Interviewer: The target, a tail fiber protein from Cleopatravirinae, has a single tryptophan, on a strand beside a helical surface. A nanobody faces that site.

The target reads: MISIDQVPVELSKAKGKLDNAKSDLSAFDLNAPVDKVKVFIDCIDGWVLVEHAVLRALLVDEVNKAQAAFDELDELNTLLNNTLNDALKGK

The starting nanobody reads: QVQLVESGGGLVQAEGSLRLSCLVSGDNFLLYVKGWYRQAPGKQREFVARIELLNFTDYADSVRGRFTISKDNSKKTLYLQMGSLQPEDTAVYYCRLWYDGDYWGQGTQVTVSS

Predicted starting complex, target first:
Amino acid sequence: MISIDQVPVELSKAKGKLDNAKSDLSAFDLNAPVDKVKVFIDCIDGWVLVEHAVLRALLVDEVNKAQAAFDELDELNTLLNNTLNDALKGK
Amino acid sequence: QVQLVESGGGLVQAEGSLRLSCLVSGDNFLLYVKGWYRQAPGKQREFVARIELLNFTDYADSVRGRFTISKDNSKKTLYLQMGSLQPEDTAVYYCRLWYDGDYWGQGTQVTVSS
Repeated sequence: MISIDQVPVELSKAKGKLDNAKSDLSAFDLNAPVDKVKVFIDCIDGWVLVEHAVLRALLVDEVNKAQAAFDELDELNTLLNNTLNDALKGK
Repeated sequence: QVQLVESGGGLVQAEGSLRLSCLVSGDNFLLYVKGWYRQAPGKQREFVARIELLNFTDYADSVRGRFTISKDNSKKTLYLQMGSLQPEDTAVYYCRLWYDGDYWGQGTQVTVSS
């Protein structure tokens, strides 16, 4: 559970994760081989060829997950700010 | 060409913490496997930690649970957060990037006093 005073911090963290995921996808689109991409897999301690489209789909999924997390916190932050602004106007 | 510059090393007391950074200049950061290695005086260079494209990590048994590797692609920077440091962790720490080339930094000294 996130306390109210942690929302701006968590939003900033979520923004960073989203920006990083977008940067990964953009760099992939610019630089990755068109057919198969060599990927190091830790659990087998070796390189595996992965289809470009499969790897791209995984990177897109990471962007989508990060976007959803950011959007949720952004909505909460906006609600908190509106509530605070309304309270200040009532003074 | 890819150039690597480590920073963040120094002298620290046992049980202390340090954060190492490796700033990468040059070409594509994303596709390279990224890692940290270390070399103590009179010993061979040994693996410490690695992070790959999909953010899976691996660690040497001697550091697992105490060290954390991470990266920031937007800053082209690789990190090693070192906690619960012991004198045995004293070494020169090197960052390494490899994929279609194999690149090493110059190293940063970490000294842990008892």

Designer: All structures and binding outcomes here are predictions from modelled interfaces, not measurements. Numbering is sequential along each chain, not an antibody scheme. Mutations are in the binder, and each step is compared with the template, the best design so far.

Interviewer: What's your verdict on W98L in CDR3: a help, a hindrance, or neither?

Designer: Neither, the prediction says. Leucine rests against target W47 as tryptophan does, so that contact seems not to need a large ring. The template stays.

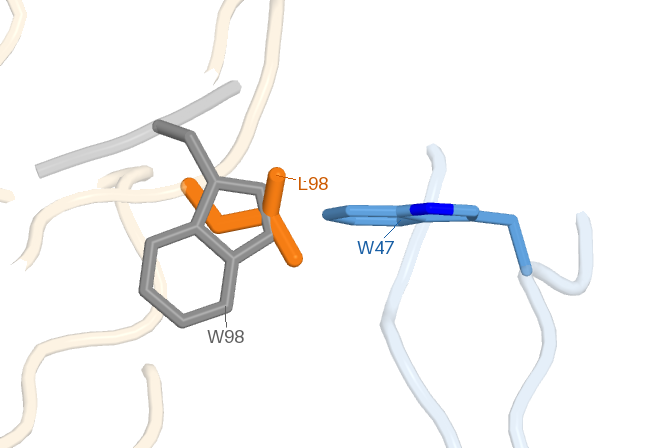
W98L beside target W47, with the old side chain gray, the new one orange and the target blue. Dashes in these pictures mark polar contacts in a single prediction; the text follows the consensus of the predictions, so the two can differ.

Interviewer: Assume L31F, R50K and W98L go in together. Is binding predicted to drop?

Designer: No, it's predicted to rise, and this becomes the template. In CDR1, L31 only grazes the target, whereas phenylalanine settles against target F28, N31, A32 and V37. In CDR2, K50 keeps arginine's salt bridge to target D42 but gives up target F40, which L98 picks up. Fuller packing may help, though no mutation can take sole credit.

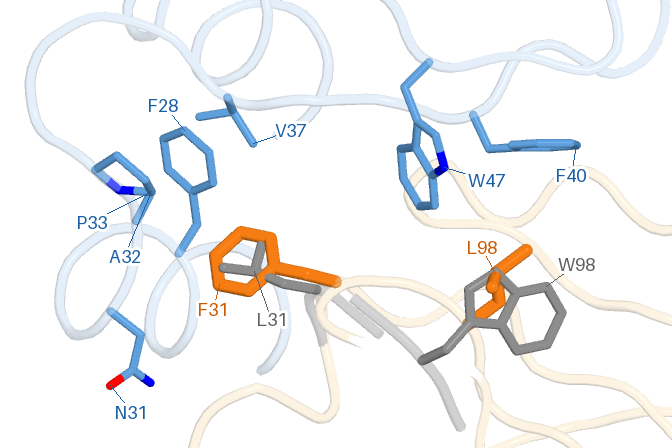
L31F and W98L with target F28, N31, V37, F40 and W47.

Interviewer: With F56R in CDR2, should we expect improvement?

Designer: Yes, improvement is expected, and we keep it. Neither side chain holds a steady contact here, so the contacts don't explain the gain.

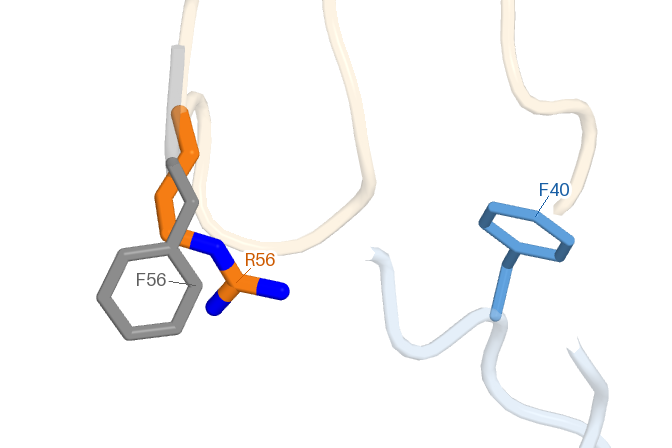
F56R with target F40.

Interviewer: How would you judge F31M?

Designer: A predicted hindrance, so F31 stays. Of the ring's partners, methionine retains only target V37. A flexible chain probably covers this patch less well than a flat ring.

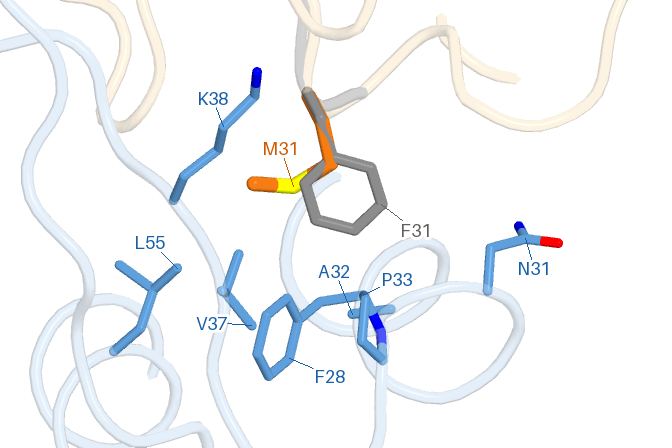
F31M with target F28, N31, A32 and V37.

Interviewer: Suppose we make K50V and D100T. Does predicted binding fall?

Designer: Yes, sharply, and both are dropped. Valine cannot form the salt bridge to target D42, and T100 in CDR3 loses aspartate's faint touch on target K38. The lost bridge is the likelier cause, but it isn't isolated.

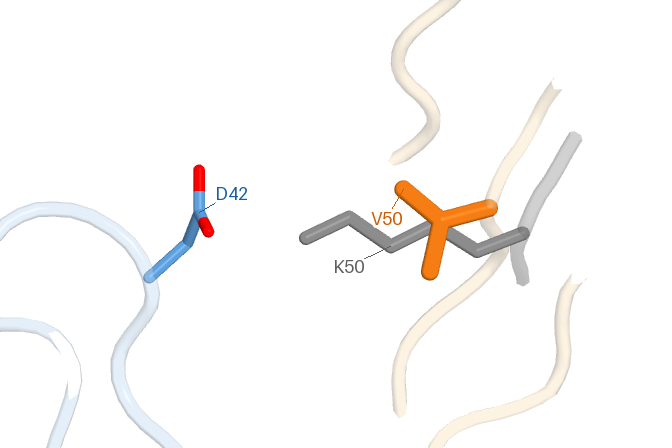
K50V with target D42.

Interviewer: Should D27S with E52K improve the binder?

Designer: Yes, we expect it to, and both join the template. In CDR2, E52 puts a negative charge near target D42, and lysine turns that repulsion into a salt bridge. Position 27 in CDR1 just brushes target N31 either way.

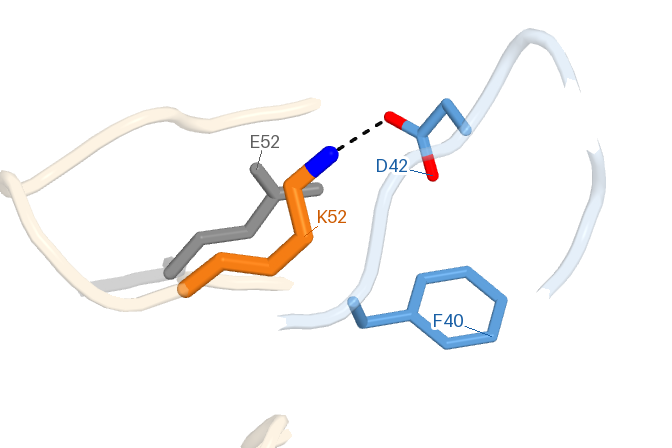
E52K with target F40 and D42.

Interviewer: Do S27D and K50R help, hinder, or neither?

Designer: Neither, as modelled, so the template stands. Arginine loses lysine's bridge to target D42, while position 27 remains marginal. Binder K52 now also packs against that aspartate and may compensate.

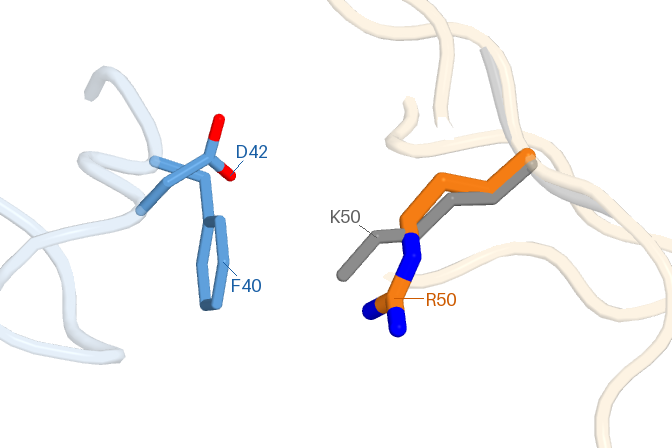
K50R with target F40 and D42.

Interviewer: Assume L54I in CDR2 and Y99R in CDR3. Is a drop predicted?

Designer: Yes, a large one, so neither stays. L54 lies against target L58 and L59, but isoleucine reaches only the first. R99 still contacts target K38 and W47, as tyrosine does, yet binder L98 loses target W47. Poorer hydrophobic fit at either end could be responsible.

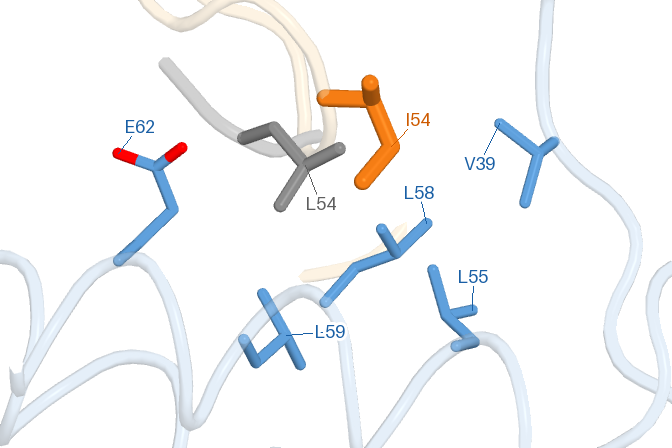
L54I with target L55, L58 and L59.

Interviewer: Would L54I with Y99V be expected to improve things?

Designer: No, expect a steep decline, and the template is unchanged. The model can't place this binder reliably, so there are no new contacts to read. The pair alters both the leucine on the target's helix and the tyrosine on its strand.

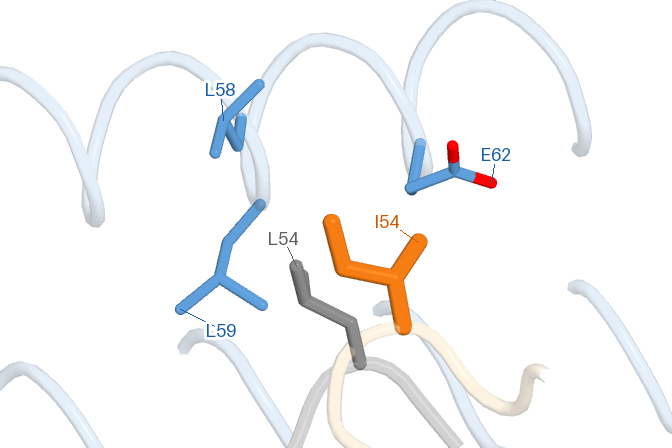
L54I with target L58, L59 and E62.

Interviewer: Your verdict on V33Q, L54S and Y99L?

Designer: A severe hindrance in the prediction, and all are discarded. Again the binding position is uncertain. V33 in CDR1 normally sits against target F40 and W47. Making it and L54 polar while removing the Y99 ring plausibly strips away too much packing.

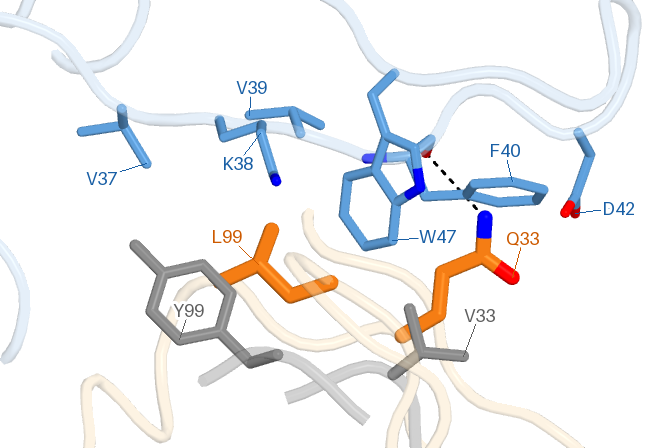
Y99L and V33Q with target K38, F40 and W47.

Interviewer: Take S27D alone. Is binding predicted to weaken?

Designer: No, it's predicted to stay level, and we keep serine. Both residues merely skim target N31. That suggests E52K drives the earlier gain from D27S with E52K.

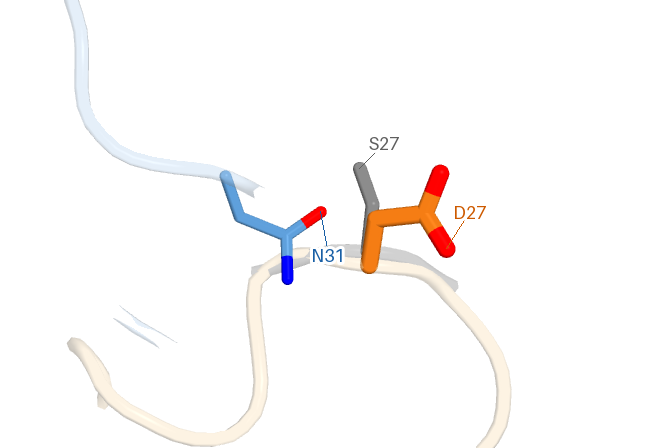
S27D with target N31.

Interviewer: If we introduce F31Y and D58N, should the binder improve?

Designer: Yes, improvement is expected, giving a new template. Tyrosine keeps target F28 and V37, though not N31 and A32. In CDR2, D58 has no steady contact, while neutral asparagine lightly touches target D42, perhaps easing repulsion. Binder N28 gains a hydrogen bond to target N31, and binder N55 trades one with target D24 for one with the backbone of target K17. The mutations' shares can't be separated.

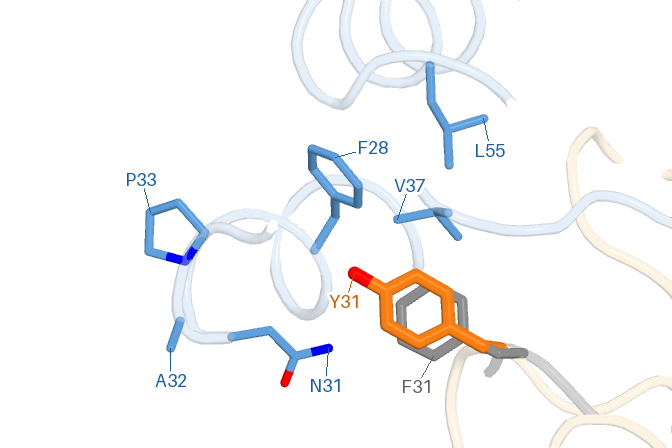
F31Y with target F28, N31 and V37.

Interviewer: Are N28L in CDR1 and L54T a help or a hindrance?

Designer: A major predicted hindrance, so we keep neither. Leucine can't make the side-chain hydrogen bond to target N31. Threonine leaves target L58 and L59 and scarcely reaches target V39. Binder N55 also loses its bonds to target K17 and N20.

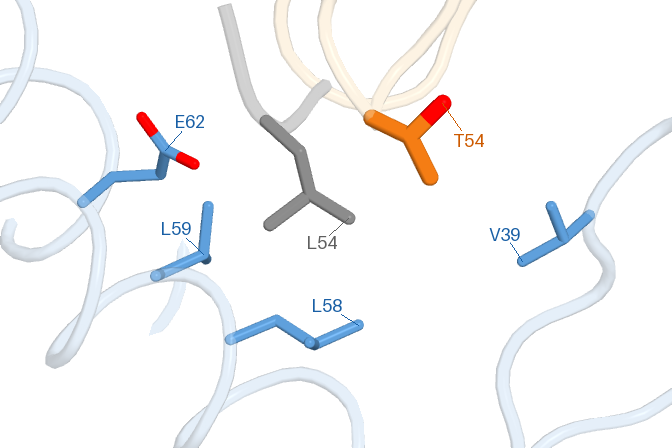
L54T with target V39, L58 and L59.

Interviewer: Assume L54R and N58K. Does predicted binding drop?

Designer: Yes, it does, and the template holds. R54 keeps target L59 and forms a salt bridge with target E62, but loses target L58. K58 gives up the light touch on target D42, and binder N28 and N55 lose target N31 and K17 respectively. The new charge pairing apparently doesn't repay those losses.

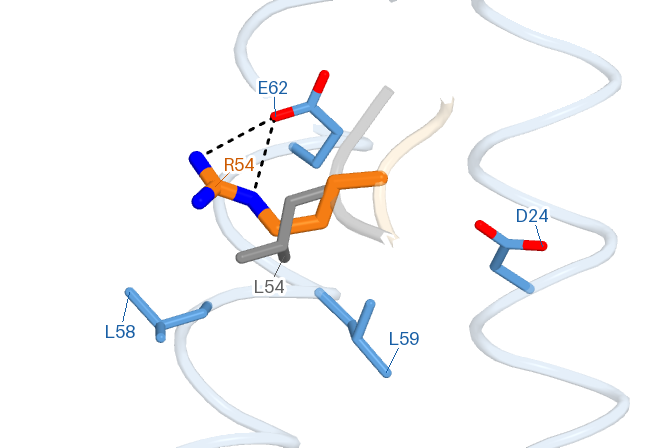
L54R with target D24, L58, L59 and E62.

Interviewer: Should we expect a gain from L53K in CDR2?

Designer: No, expect a large decline, so leucine stays. It only brushes target D24, L55 and L59, while lysine lies against target V39. A charge probably suits these mostly greasy surroundings poorly, and the binder's hydrogen bonds to target N31 and K17 disappear too.

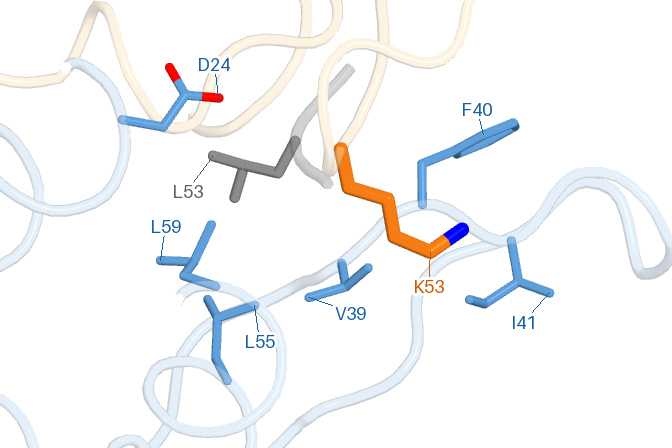
L53K with target D24, V39, L55 and L59.

Interviewer: And your verdict on R56K?

Designer: A predicted hindrance, so arginine remains. In this template it hydrogen-bonds to the backbone of target F40, whereas lysine finds no steady partner. The bonds to target N31 and K17 also go. Arginine's reach and hydrogen-bonding head seem to matter beyond its charge.

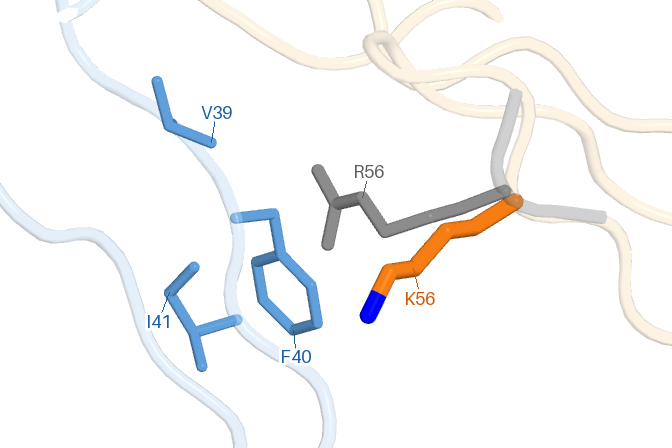
R56K with target V39, F40 and I41.

Interviewer: Which design comes out best overall?

Designer: The template from the F31Y and D58N step. Relative to the start it carries D27S, L31Y, R50K, E52K, F56R, D58N and W98L. Its modelled interface is confident, and it is predicted to bind far better.

Its sequence is: QVQLVESGGGLVQAEGSLRLSCLVSGSNFLYYVKGWYRQAPGKQREFVAKIKLLNRTNYADSVRGRFTISKDNSKKTLYLQMGSLQPEDTAVYYCRLLYDGDYWGQGTQVTVSS

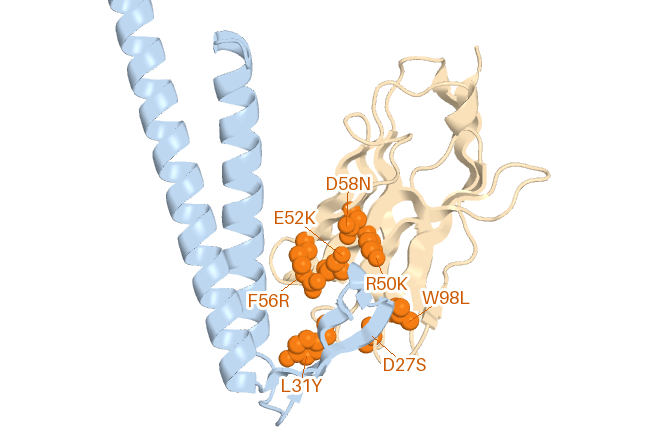
The final complex, target pale blue and binder pale orange, with side chains that differ from the start as orange spheres.

Interviewer: So what does this target want from a binder?

Designer: The predictions favor hydrophobic packing edged with polar contacts. That means binder L30 and an aromatic ring at 31 against target F28, L54 against target L58 and L59, and V33, L98 and Y99 around target W47, with Y99 also hydrogen-bonding to target K38.

Near target D42 they favor positive residues at binder 50 and 52 and perhaps a neutral one at 58, with arginine at 56 reaching the backbone of target F40. Binder N28 and N55, plus framework K71 and N73, supply polar contacts, while position 27 accepts serine or aspartate.

They disfavor an acid at 52, methionine at 31, and lysine at 53 or 56. Every design replacing L54 or Y99 is predicted to bind worse, though those mutations always come with others.